A loop tryptophan, set among arginines and tyrosines, marks the site addressed here on an ASCH domain-containing protein from Lactobacillaceae. The binder is a helical minibinder of 91 residues. All binding outcomes are judged from predicted structures of the interface, with nothing measured.

Target sequence: MKALSLRADYAWDVLAGDKTVEYRSWSTKYRGDLLICATAQKIPETIPGHAIVVVRVKDVKKLGDRQYAWLLDHVRAIEPFPVKGRQRLFNVDDSLIKYHPEVDDENHPSHADAEAFANQYLVPLMY

Starting binder: NIHFFFFLFLFLYNLFKDMPASEEIIEILEKGLKQLQKDYEKAVKEYKKKNKKSDKKEVEEELEEAEEAFEQEADNYLNLIYKKKEELAAQ

Co-folded model of the target and the binder:
């Protein structure tokens, strides 16, 4: 799967559904599934150094010179796993990705399922 | 100097990251990003000029590393700028 590294706080915002646009000084023709990875910089209340969520790159819009908006949607929860990030799009083995569709917004998760997922997979990795 | 730009970017980013959003802070960050772009382009031009007789592979590697460093700094600035714009619009 194509992957992209963000600061761990921005990666968390994508997971939380609070960030639907990623801004880059460079563009891509790639559309489809994107593994969001957090960089190694330790930021409180985040999960540094891990892949944390899968999204879709819906479109990329040019905002101006060296300014591009990557439109992200279709947020899918995964079990976080360690990844060494790179500067641009890089490849990560799909077999490492373990989905939890019971907590995806489109499946109308119960509060109990969302809490159990967070306590089991997110809280133990938080910095 | 790429090392100088790295330190300046990190200082400005950290200084404004946690400050309340305002039009003044957004303008400062936007001007900082424009200056970063200008300084990067100038450094690349000067490096190529100084290294016309240098090993082609070494020159390409240094330019790629400089581009990656520039992209990382520019992208962090862009995401901070738009986060501040969203915060200001929500007030």
């Amino acid at each position: 799967m194509k992957a992209l590294s963000l600061r761990a706080d921005y990666a968390w915002d994508v997971l939380a559904g609070d960030k639907t646009v990623e801004y880059r000084s460079w563009s891509t023709k790639y559309r489809g599934d994107l593994l969001i990875c957090a960089t190694a910089q330790k930021i409180p209340e985040t999960i540094p150094g891990h892949a944390i969520v899968v999204v879709r790159v819906k479109d990329v819009k040019k905002l101006g010179d060296r300014q591009y908006a990557w439109l992200l949607d279709h947020v899918r929860a995964i079990e976080p796993f360690p990844v060494k990030g790179r500067q641009r799009l890089f490849n990560v083995d799909d077999s490492l990705i373990k989905y939890h569709p019971e907590v995806d917004d489109e499946n109308h998760p119960s509060h109990a399922d969302a809490e159990a997922f967070a306590n089991q997979y997110l809280v133990p990795l938080m910095y | 100097n790429i090392h100088f730009f790295f330190f300046l970017f990190l200082f400005l980013y950290n200084l404004f990251k946690d400050m309340p959003a305002s039009e003044e802070i957004i303008e400062i960050l936007e001007k900082g990003l424009k200056q970063l772009q200008k300084d990067y382009e100038k450094a690349v031009k000067e490096y190529k000029k100084k290294n016309k007789k240098s090993d082609k592979k070494e020159v390409e590697e240094e330019l790629e590393e400089a581009e990656e460093a520039f992209e990382q700094e520019a992208d962090n600035y862009l995401n901070l700028i738009y986060k501040k714009k969203e915060e200001l619009a929500a007030q």

The binder initially meets the target mainly through helix 3, which runs from target Q87 and R88, past the tryptophan W26, to Y23 and Y10. Each variant makes one or more swaps in the template, the best design so far, and is compared with it.

With D75E and Y82L in helix 3, predicted affinity falls sharply. Binder D75 had formed a salt bridge with target R24 and hydrogen bonds to S25 and W26, while Y82 lay against target Y23 and L63. The variant cannot be placed reliably. A longer acid may fit that polar network poorly, but the swaps are not separated.

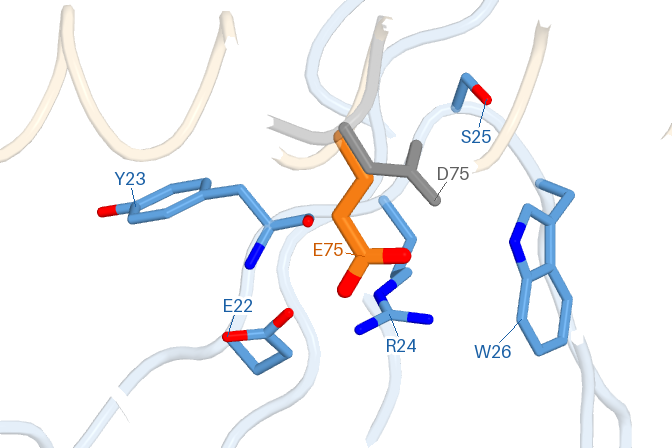
D75E overlaid on the template's pose near target R24, S25 and W26, with the old side chain gray, the new one orange and target residues blue. The close-ups each come from a single predicted structure, whose polar contacts are dashed; a bond that most other predictions lack is treated as absent in the text.

F70D, L78Q and E86F together send computed binding far down. Binder L78 had packed against target R24, S25 and Q67, which glutamine only grazes. Position 70 loses a light touch on target R66, although F86 gains packing on target Y23. Lost nonpolar contact along helix 3 may outweigh that gain.

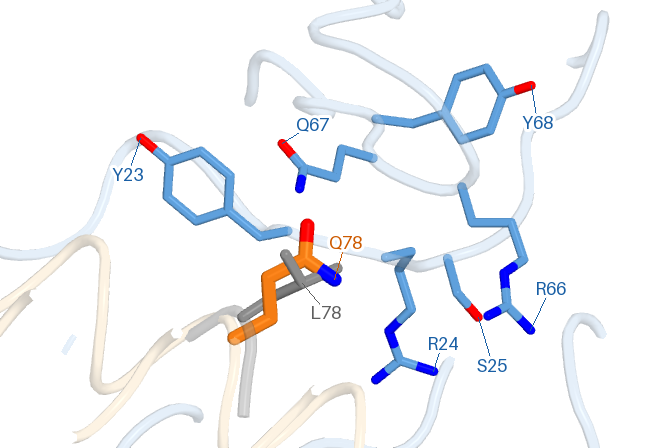
L78Q beside target Y23 to S25 and R66 to Y68.

Q37K, in helix 2, lowers predicted affinity. Both side chains merely brush target D65 and R66, but the salt bridge from binder E41 to R66 disappears, as do a hydrogen bond to target R7 and packing on S25. An added positive charge near R66 may unsettle this edge.

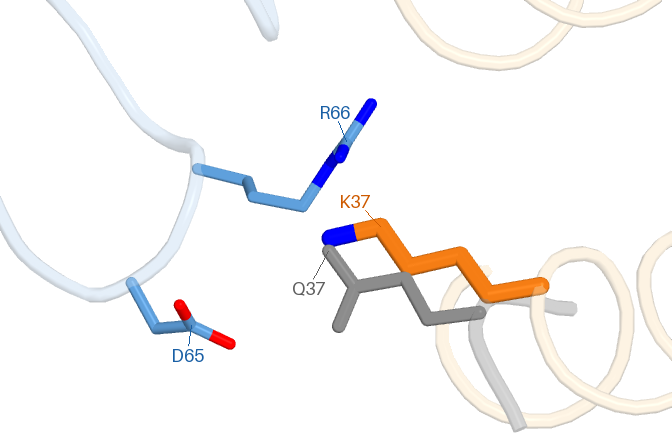
Q37K with target D65 and R66.

I28V leaves computed binding about level. Neither side chain at this helix 2 position keeps contact with the target. Binder Y13 loses its hydrogen bond to target R7, apparently at little cost, and the swap is not kept.

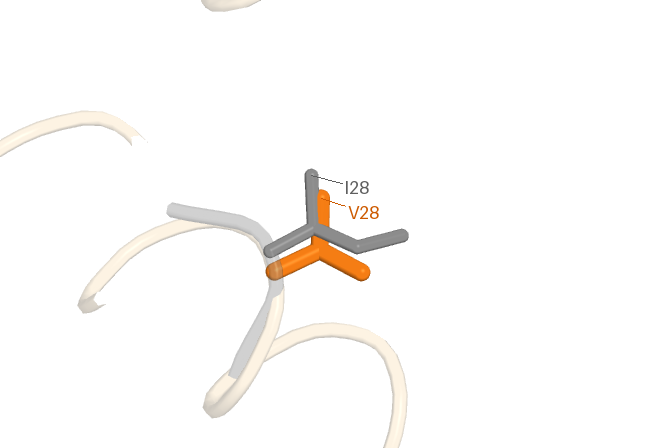
I28V, with no target residue near enough to draw.

After Y82N, predicted affinity is essentially unchanged. Asparagine still rests on target Y23 but no longer reaches L63, suggesting that the ring's extra reach is dispensable. The starting design remains the template.

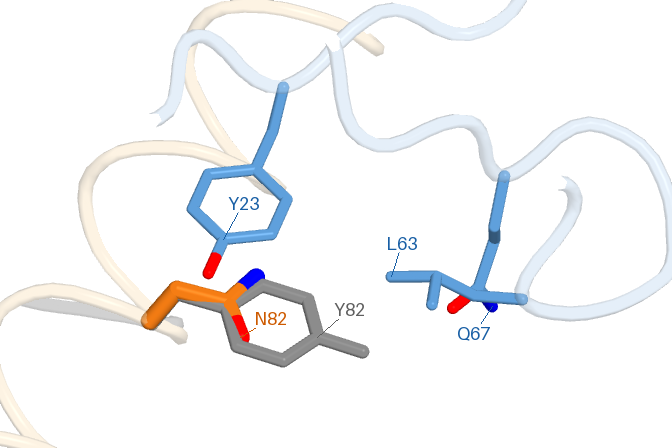
Y82N near target Y23, L63 and Q67.

When Q72D accompanies Y82N, computed binding goes up. Binder Q72 had only skimmed target Q87, whereas aspartate hydrogen-bonds to it; N82 again lies on target Y23. Since Y82N alone is neutral, the gain probably comes from the carboxylate, a good hydrogen-bond acceptor. Both swaps enter the template.

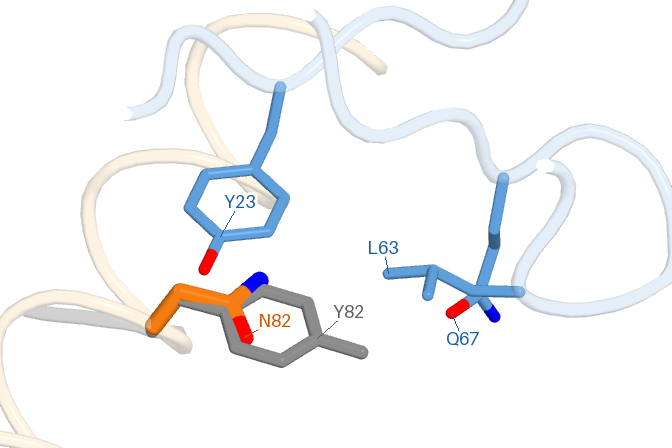
Y82N in the paired variant, with target Y23, L63 and Q67.

N82F makes little difference to predicted affinity. Phenylalanine keeps the contact with target Y23 and recovers L63, so reaching that leucine again seems to add little. The template retains N82.

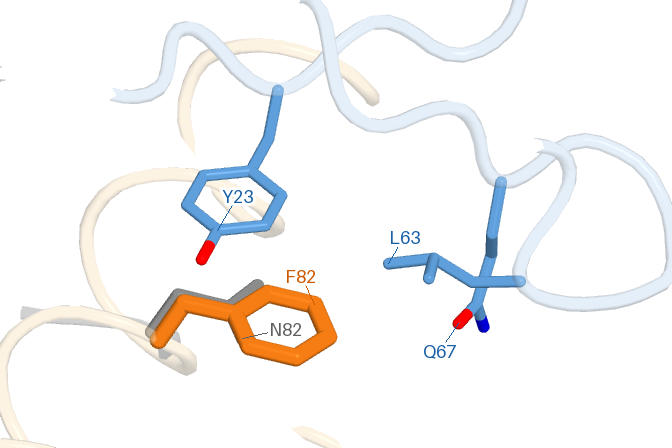
N82F facing target Y23, L63 and Q67.

Computed binding goes down with F70G. The template's ring lies against target R66, and glycine has no side chain to replace it. Links from binder Q37 to target D65 and from binder E67 to target R88 also vanish. Both lost packing and glycine's tendency to loosen helices could contribute.

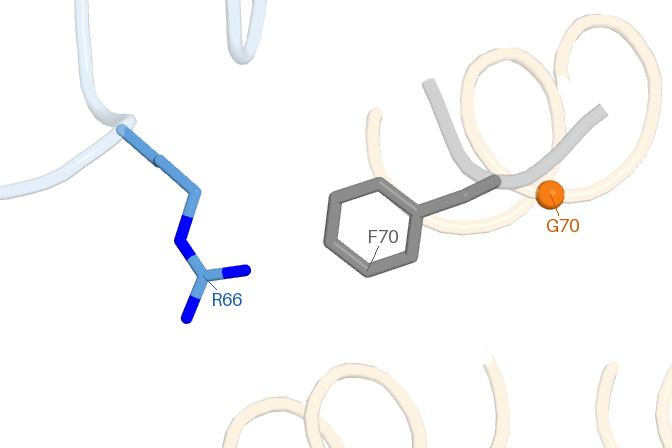
F70G next to target R66.

Combining Y13D, D72L and N79M makes predicted affinity fall. Binder position 13 trades packing on target R7 and a hydrogen bond to D9 for a salt bridge with R7, while L72 gives up the bond to target Q87. Methionine preserves N79's packing on target Y10 and Y23 but loses its hydrogen bonds to K19, E22 and the Y23 backbone. The new bridge apparently cannot repay these losses.

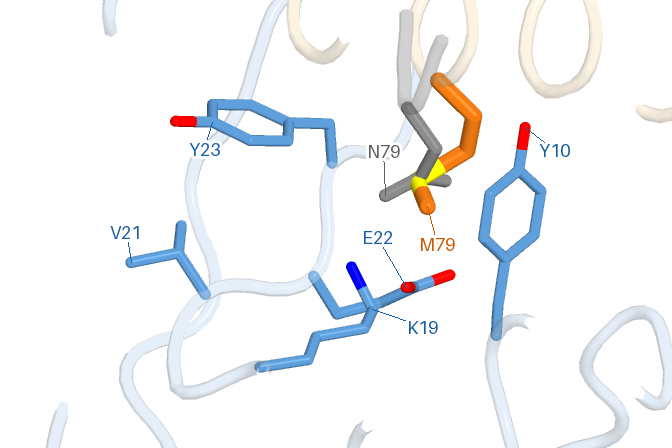
N79M among target Y10, K19, V21, E22 and Y23.

With E67K and A69K, computed binding goes down. Binder E67 had paired with target R88, and lysine now puts a positive charge beside that arginine. Position 69 loses only a faint contact with target Q87, so repulsion is the likelier cause, though it is not isolated.

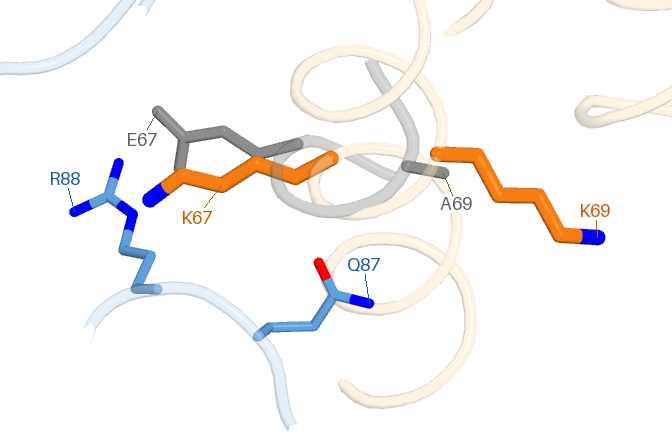
E67K and A69K beside target Q87 and R88.

E71L alone brings a steep fall in predicted affinity. Leucine still lies against target W26 but cannot form the glutamate's salt bridge with R88. Binder Q37, F70 and D72 also lose contacts, suggesting that this charge pair helps seat the wider interface.

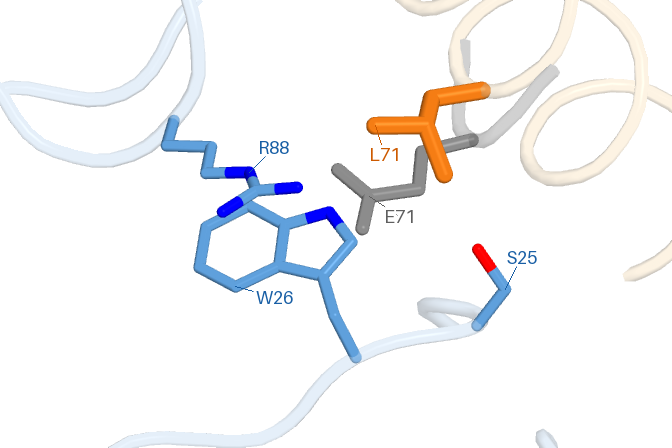
E71L with target S25, W26 and R88.

Pairing N79K with K83E drives computed binding far down, and no dependable bound arrangement emerges. Binder N79 had hydrogen-bonded to target K19, E22 and Y23, and K83 had bridged to target D13. Lysine may crowd the asparagine's niche, while glutamate would face another acid.

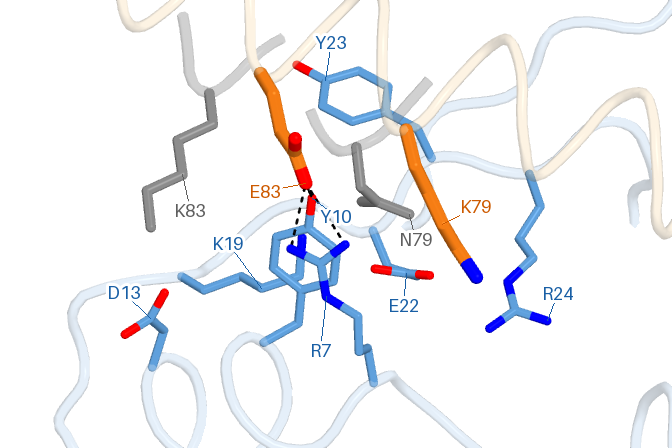
N79K and K83E near target Y10, D13, K19, E22 and Y23.

For E68S with N79V, predicted affinity falls heavily. Binder E68 had leaned on target Q87 and N79 had supplied its hydrogen-bond network, but the new contacts are too uncertain to read. Valine's side chain cannot make those bonds and is poorly suited to helices, which may explain part of the loss.

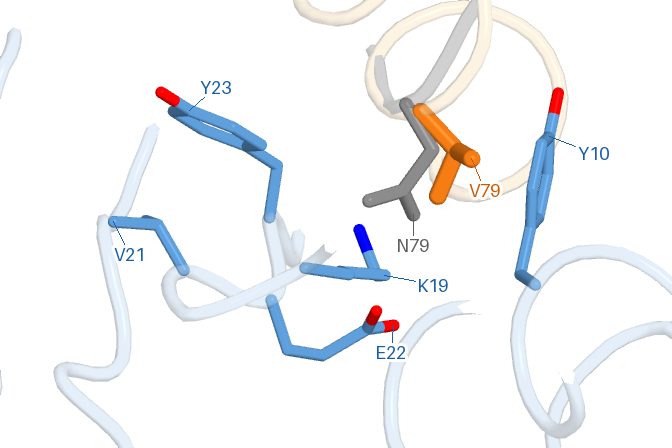
N79V superimposed on the template's pose, with target Y10, K19, E22 and Y23.

E68P, E71Q and D75L take computed binding down by a wide margin, leaving the binder's placement unresolved. The swaps remove the acids that paired with target R88 and R24, and put a helix-breaking proline where the binder met target Q87. Any of these could be damaging.

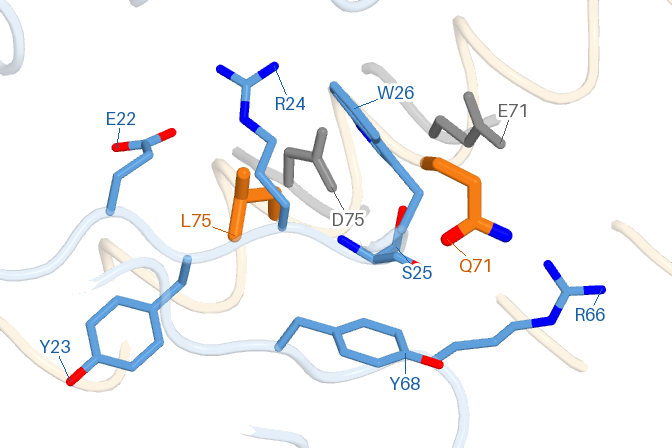
D75L and E71Q laid onto the template's pose near target R24, S25 and W26.

Predicted affinity falls steeply with N76Y, L78F and N79K. In the template, N76 touches target R7, L78 covers target R24, S25 and Q67, and N79 nestles against target Y10 and Y23. Larger side chains may not fit this stretch, although the model offers no trustworthy geometry to confirm it.

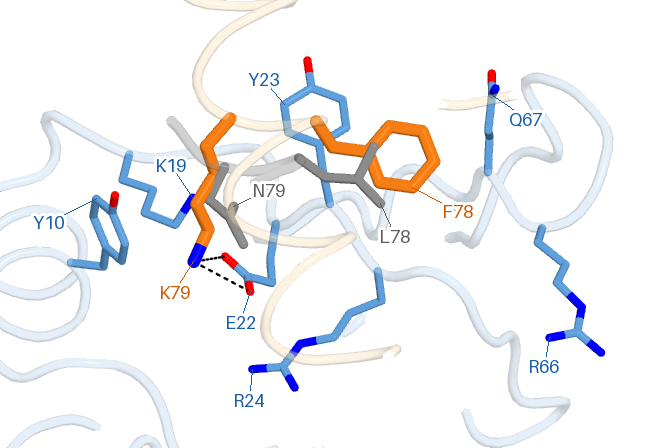
N79K and L78F amid target Y10, K19, E22, Y23, R24 and Q67.

With E68F, predicted affinity rises. Glutamate had packed only against target Q87, whereas phenylalanine lies against R88 as well. A broad aromatic face plausibly suits these long side chains and their flat end groups. F68 joins the template.

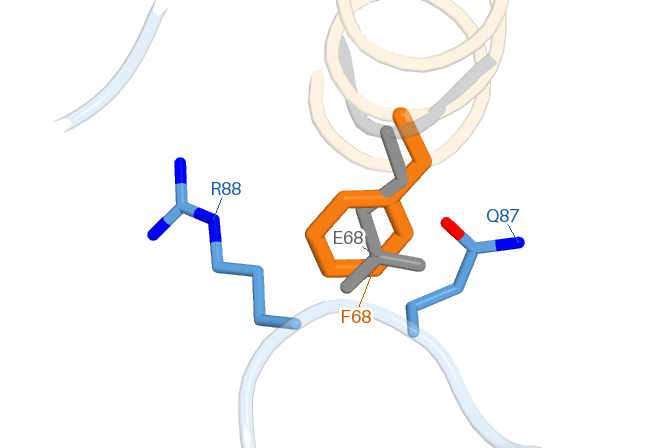
E68F beside target Q87 and R88.

F68D, E71L and K83E push computed binding far down. Binder D68 keeps target Q87 but loses R88, L71 only grazes target W26 and R88, and E83 forfeits the salt bridge to target D13. E71L is costly on its own, so it probably accounts for much of this result.

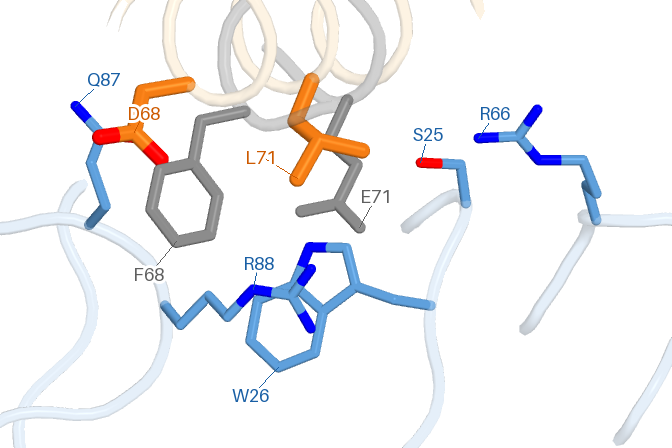
E71L and F68D with target W26, Q87 and R88.

Computed binding goes up with L8Y and F16L in helix 1 and K53G in a loop. None of these positions holds a contact with the target before or after, so the contacts do not explain the gain. All three swaps pass into the template.

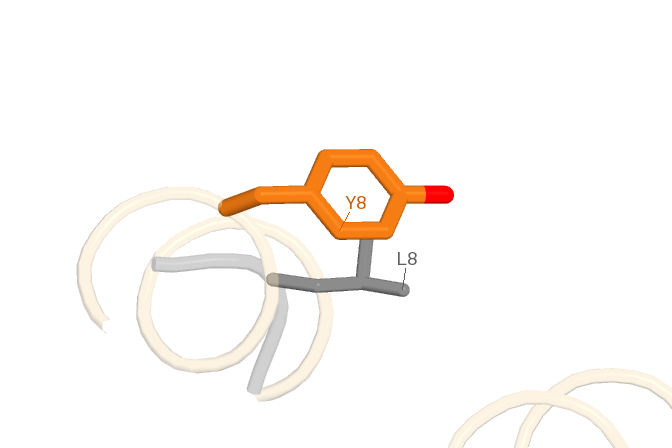
L8Y, with no target residue within drawing distance.

F68D plus K83E lowers predicted affinity. Aspartate loses the ring's packing on target R88, and E83 sets a like charge beside target D13 in place of a salt bridge. Binder E67 and D72 also lose their bonds to target R88 and Q87, respectively. Either swap, or both, may be responsible.

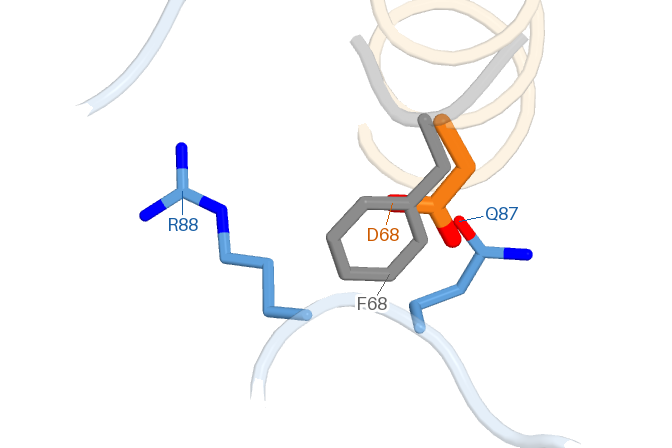
F68D near target Q87 and R88.

The best design overall carries L8Y, F16L, K53G, E68F, Q72D and Y82N. Its predicted affinity is far above that of the start, and its interface is modelled with confidence.

Final binder: NIHFFFFYFLFLYNLLKDMPASEEIIEILEKGLKQLQKDYEKAVKEYKKKNKGSDKKEVEEELEEAEFAFEDEADNYLNLINKKKEELAAQ

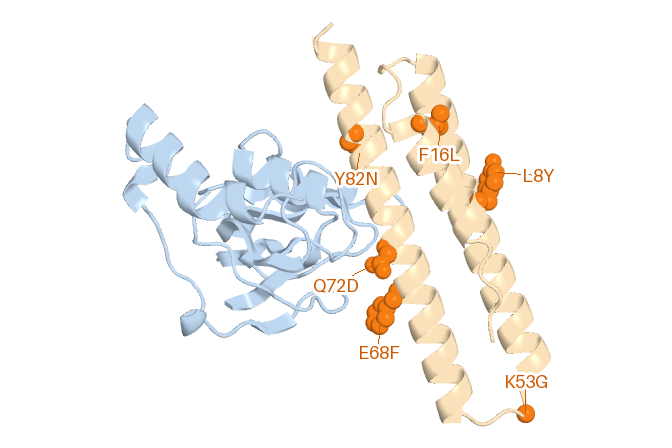
The final complex, with the target pale blue, the binder pale orange and side chains that differ from the start as orange spheres.

The predictions favor a binder whose helix 3 matches the target's charges and hydrogen-bonding groups. At the target's Q87 and R88 loop, they prefer an aromatic ring at binder position 68, glutamate at 71, aspartate at 72 and probably an acid at 67. Against target R66, they favor binder F70, with Q37 and E41 alongside. Further along, they favor keeping D75 for target R24 to W26, a nonpolar L78 beside it, N79 for target K19, E22 and Y23, and K83 for target D13, although these four are tested only in combinations.

Binder position 82 accepts tyrosine, asparagine or phenylalanine, and position 28 tolerates valine. The models disfavor lysine near target R66 or R88, an acid facing target D13, glycine or proline in the contacting helix, and hydrophobic replacements for the side chains that make its salt bridges and hydrogen bonds.